The target is demethylmenaquinone methyltransferase/2-methoxy-6-polyprenyl-1,4-benzoquinol methylase from Actinomycetota, possibly just one domain of it.

Target sequence: MSEHDDGVPDLVAKAVDRARELEFGYSCEHPVGPLLATLAAAVPRRGRILELGTGAGVGVAWIVSGLSGRADVTVRTVELDAALAAEVAVDLPEWVEVITGDGEALLPGLGRFDLIFADAPAGKWSGLELTLDAVRPGGMLIVDDMDLDQYANPDHRASTAAVRTTLTTDPRLVTTELPVGSGIILATRRG

Starting binder, an 83-residue minibinder: MKYDARLEKFFKAFEKALSGASPEDFEKYAKKFFLGAERLYLRFMKEAEKNGGEDVEEVIRIYARVMKRMIKTYERKKEEKKK

The site centres on a target helix carrying the small, greasy A82, A83, A86, A89 and V90, with the acidic D81, E87 and D91 alongside. Another target helix contributes K14, R18, E21 and L22. All structures and binding outcomes here come from computation, not measurement.

## Variant 1

Q: Would K9A, F33Y and R39K leave binding unaffected?

A: No, predicted binding drops sharply, and no reliable pose emerges. In the starting design, our baseline, binder K9 hydrogen-bonds to the backbone of target A89, F33 rests on target alanines, and R39 forms a salt bridge with target E87. Alanine cannot make that hydrogen bond, though any of the mutations could be responsible.

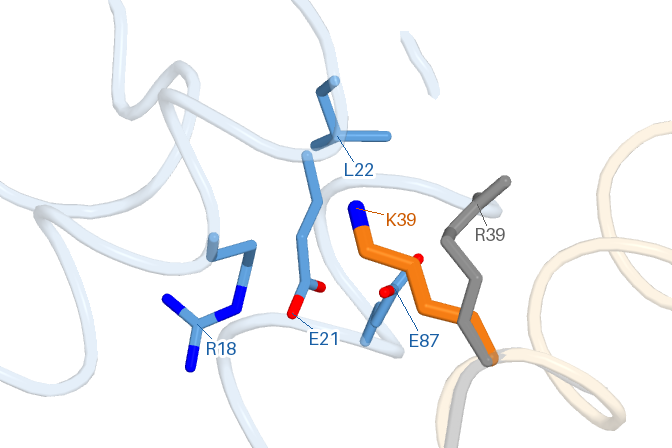
R39K laid onto the baseline pose near target L22 and E87, with the old side chain gray, the new orange and the target blue. These views use one predicted model apiece and draw its polar contacts as dashes; the text follows the consensus of the predictions, so the two can differ.

## Variant 2

Q: Is binding preserved, improved or reduced following F33L and G36K?

A: Greatly reduced, in a prediction that leaves the pose uncertain. Binder F33 covers target A82, A83 and A86, while G36 grazes target E87. Leucine may cover less, and lysine may not fit in glycine's space.

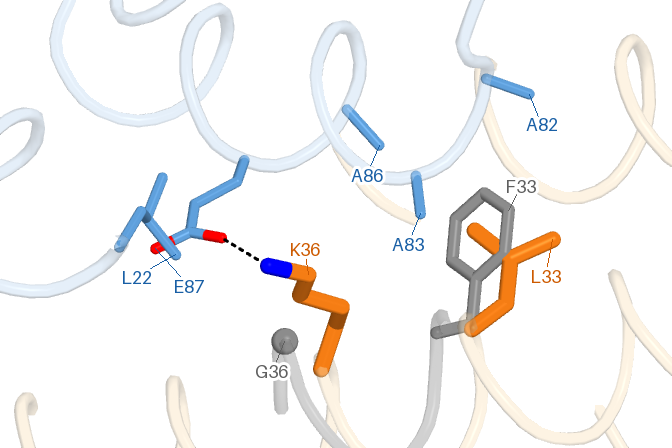
F33L and G36K with target A82, A83, A86 and E87.

## Variant 3

Q: Do A17L, L40F and F44I leave affinity intact?

A: No, predicted affinity falls steeply, without a dependable pose. Binder A17 brushes target A82, and L40 and F44 both touch target V90. The replacements are all hydrophobic, so shape may be the problem.

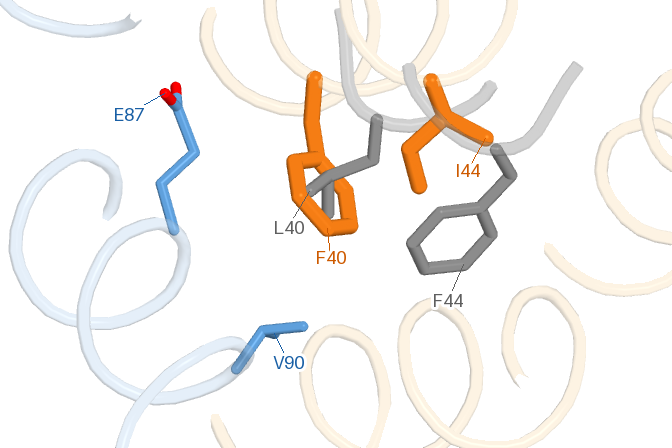
L40F and F44I with target E87 and V90.

## Variant 4

Q: Are A13F and K68Q likely to make the binder stickier?

A: Yes, it is predicted to be much stickier, and this becomes the baseline. On the binder's first helix, A13 reached only target A86; phenylalanine spreads across target A85, A86, A89 and V98. Binder position 68, on the third helix, makes no lasting contact either way. Extra hydrophobic burial by F13 is the likely explanation, though it is not tested alone.

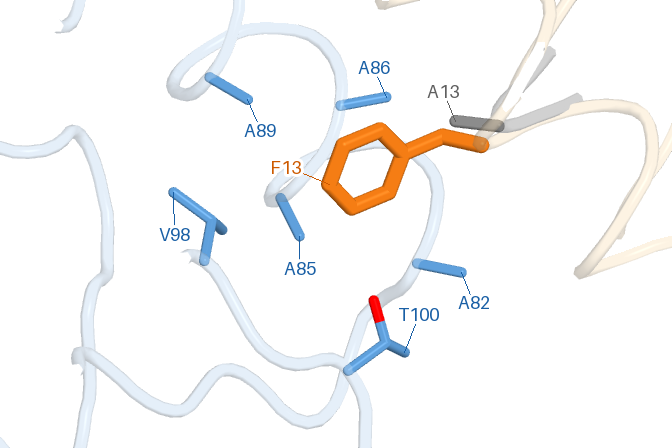
A13F with target A85, A86, A89 and V98.

## Variant 5

Q: Is it true that F10I and R43Q would leave binding unaffected?

A: No, modelled binding weakens greatly. Binder F10 spans target A86, E87 and V90, but isoleucine keeps only A86. Binder position 43 trades a salt bridge with target E21 for a hydrogen bond to target D91. Escaping the like charge of target R18 apparently does not compensate.

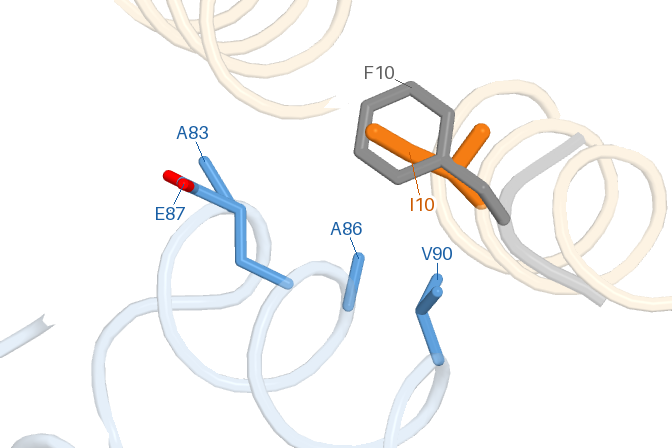
F10I with target A86, E87 and V90.

## Variant 6

Q: After F33V, R39Q and R43I, is binding preserved, improved or reduced?

A: Heavily reduced, with no convincing pose predicted. The arginines on the binder's second helix pair with target E87 and E21, and neutral replacements cannot form those salt bridges. Valine also offers less surface than F33.

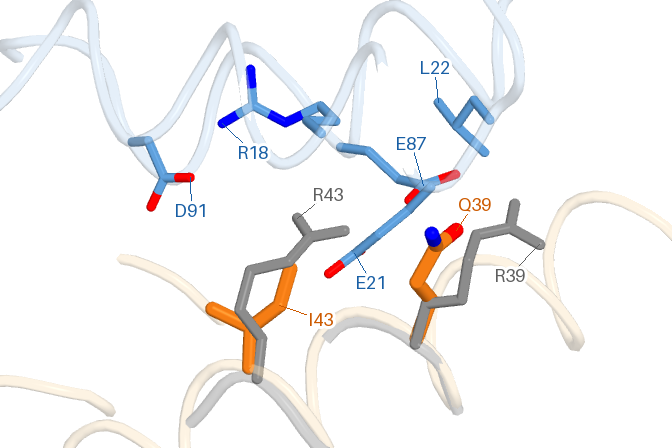
R43I and R39Q laid onto the baseline pose near target E21 and E87.

## Variant 7

Q: Does affinity stay intact with R6Y, R39Q and L40V?

A: No, computed affinity plunges and the pose is unresolved. Binder R6 hydrogen-bonds to the backbone of target V90 and pairs with target D91, while L40 touches V90. Removing the charges of both R6 and R39 plausibly costs the binder its hold on this acidic helix.

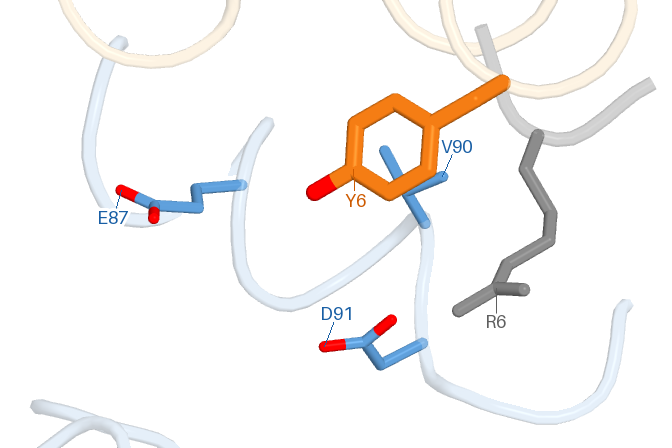
R6Y with target E87, V90 and D91.

## Variant 8

Q: Are K9R, F10W and E47R likely to make the binder stickier?

A: No, it is predicted to be far less sticky, with no trustworthy pose. E47R removes a like charge near target D91, which sounds helpful. But tryptophan may crowd binder F10's spot, and arginine may not reproduce binder K9's bonds to target A89, L92 and E94.

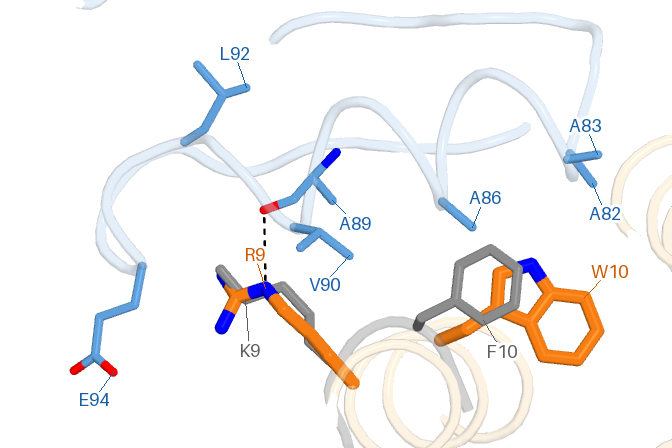
K9R and F10W with target A86, A89, V90 and E94.

## Variant 9

Q: Would binding be unaffected by F33Y, R39L and R43K?

A: No, expected binding falls a long way, and placement is uncertain. Tyrosine adds a hydroxyl where binder F33 meets nonpolar alanines, and leucine cannot pair with target E87. Lysine keeps binder R43's charge but has less reach.

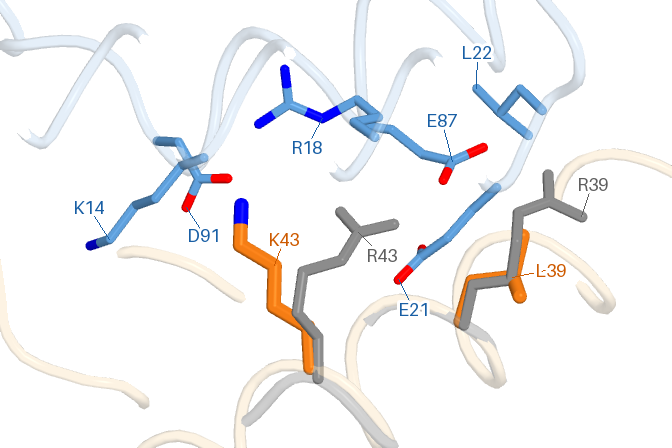
R43K and R39L laid onto the baseline pose near target E21 and E87.

## Variant 10

Q: Do R6I and L40E preserve, improve or reduce binding?

A: They reduce predicted binding severely, leaving no clear pose. Isoleucine cannot replace binder R6's salt bridge to target D91. Glutamate puts an acid where L40 met greasy target V90, probably an awkward spot so near target E87.

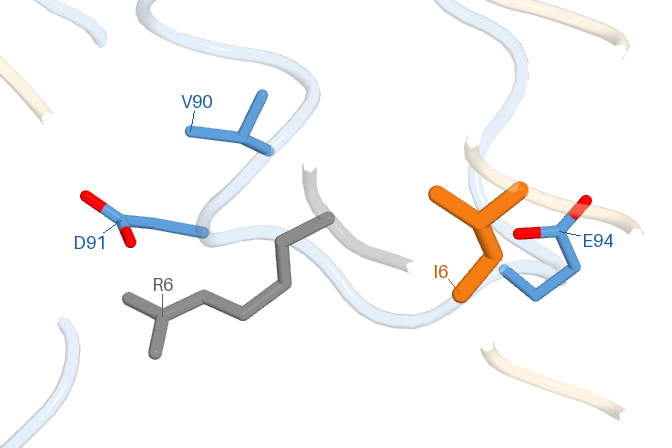
R6I laid onto the baseline pose near target V90 and D91.

## Variant 11

Q: Do K9L and F13P leave affinity intact?

A: No, predicted affinity drops substantially. Binder L9 still touches target A89 but loses lysine's backbone hydrogen bonds and its salt bridge to target E94. Binder P13 contacts only target A86, and proline may also strain the helix.

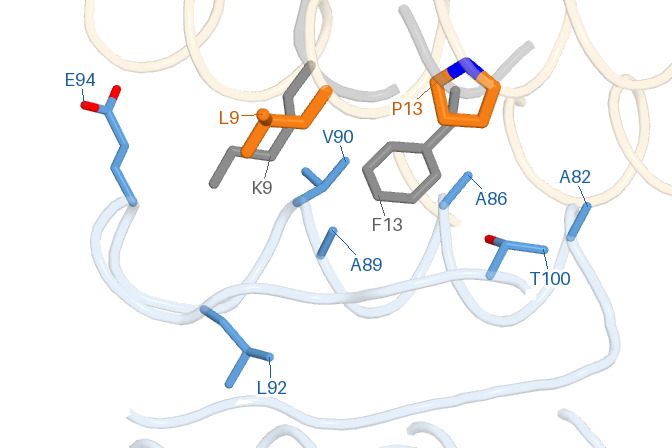
F13P and K9L with target A86, A89, L92 and E94.

## Variant 12

Q: Should K9Y, F13Y and R39K make the binder stickier?

A: No, it is modelled as much less sticky, without a settled pose. Binder position 9 loses the charge that paired with target E94, and position 13 brings a hydroxyl to a largely nonpolar patch. Lysine may also be an imperfect stand-in for binder R39.

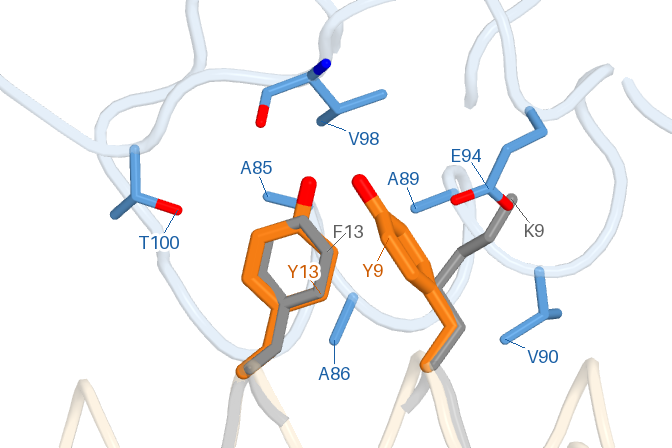
F13Y and K9Y laid onto the baseline pose near target A89, E94 and V98.

## Variant 13

Q: Is it true that Y3F, L40V and K46E would leave binding unaffected?

A: No, predicted binding rises, and this becomes the baseline. Binder V40 touches target E87 as well as V90, while positions 3 and 46 make no steady contact. Elsewhere, binder M1, R39 and F44 gain packing against target E94, E21 and V90, respectively. Valine may let the helix settle better, but no mutation is isolated. L40V also appeared in variant 7, suggesting the arginine losses mattered there.

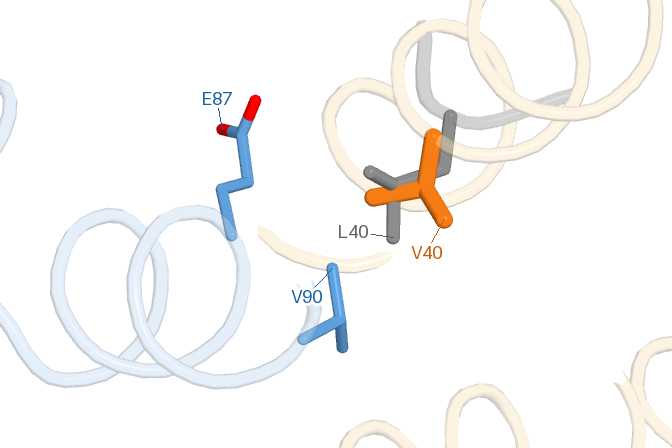
L40V with target E87 and V90.

## Variant 14

Q: Is binding preserved, improved or reduced following G36A, A37L and R43S?

A: Markedly reduced, by prediction. Binder R43 now pairs with target E87 and D91, whereas serine merely grazes target K14. Binder A36 makes only glancing contact, and L37 none that lasts. Binder F13 also slips off target A85 and V98, hinting at a wider shift.

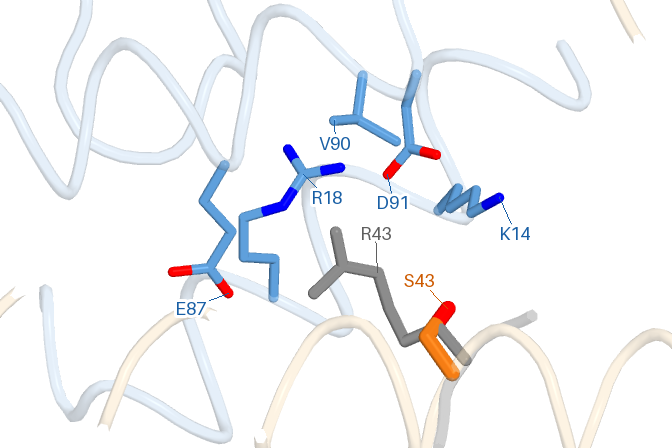
R43S with target K14, E87 and D91.

## Variant 15

Q: Does affinity remain intact after F10L, F13Y and V40M?

A: No, computed affinity drops sharply, with no credible pose. Binder F10 and V40 share target E87 and V90, and F13 now extends to target T100. A lost ring, an added hydroxyl or a longer side chain could each upset that fit.

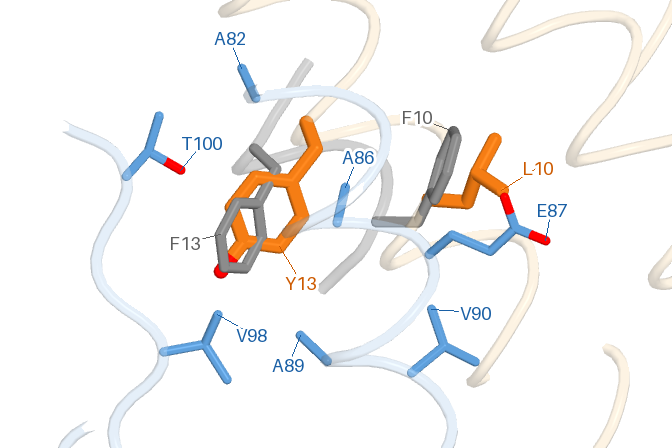
F13Y and F10L with target A86, V90, V98 and T100.

## Variant 16

Q: Are K9E, R39E and V40A likely to make the binder stickier?

A: No, the prediction is far less sticky, and the pose is in doubt. Charge reversal at binder positions 9 and 39 probably repels target E94 and E87, while alanine offers less to target V90.

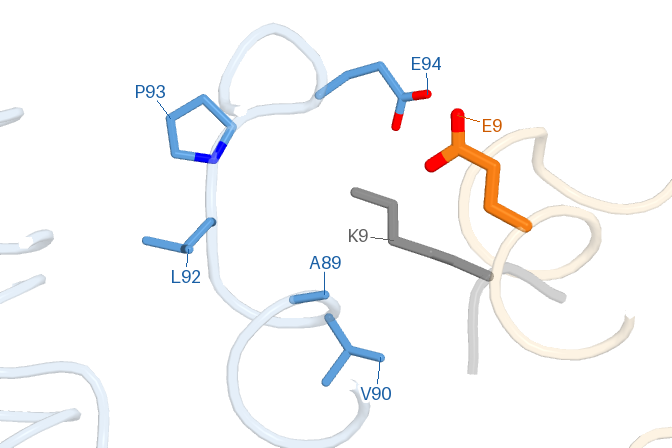
K9E laid onto the baseline pose near target A89 and E94.

## The resulting design

The best design is variant 13, carrying Y3F, A13F, L40V, K46E and K68Q. It is predicted to bind far better than the start, with a confidently modelled interface.

Final binder: MKFDARLEKFFKFFEKALSGASPEDFEKYAKKFFLGAERVYLRFMEEAEKNGGEDVEEVIRIYARVMQRMIKTYERKKEEKKK

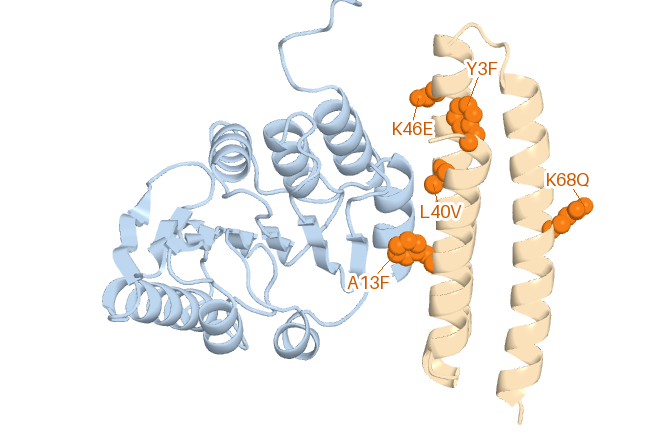
The final complex, with the target pale blue, the binder pale orange and the changed side chains as orange spheres.

## What this target wants

The predictions favor phenylalanines at binder positions 10, 13 and 33, covering the target's alanine-rich helix, with F13 reaching on to target V98 and T100. Compact V40 and aromatic F44 complete the packing around target V90.

Around that core, they favor positive side chains: binder R6, R39 and R43 for target D91 and E87, K32 for target D81, and K9 for the backbone of target A89.

Variants that neutralize or reverse the charges at binder positions 6, 9, 39 or 43, replace the core phenylalanines, even with tyrosine, or enlarge G36 all fare poorly in prediction. Since mutations always come in groups, these are patterns to avoid rather than verdicts on single residues.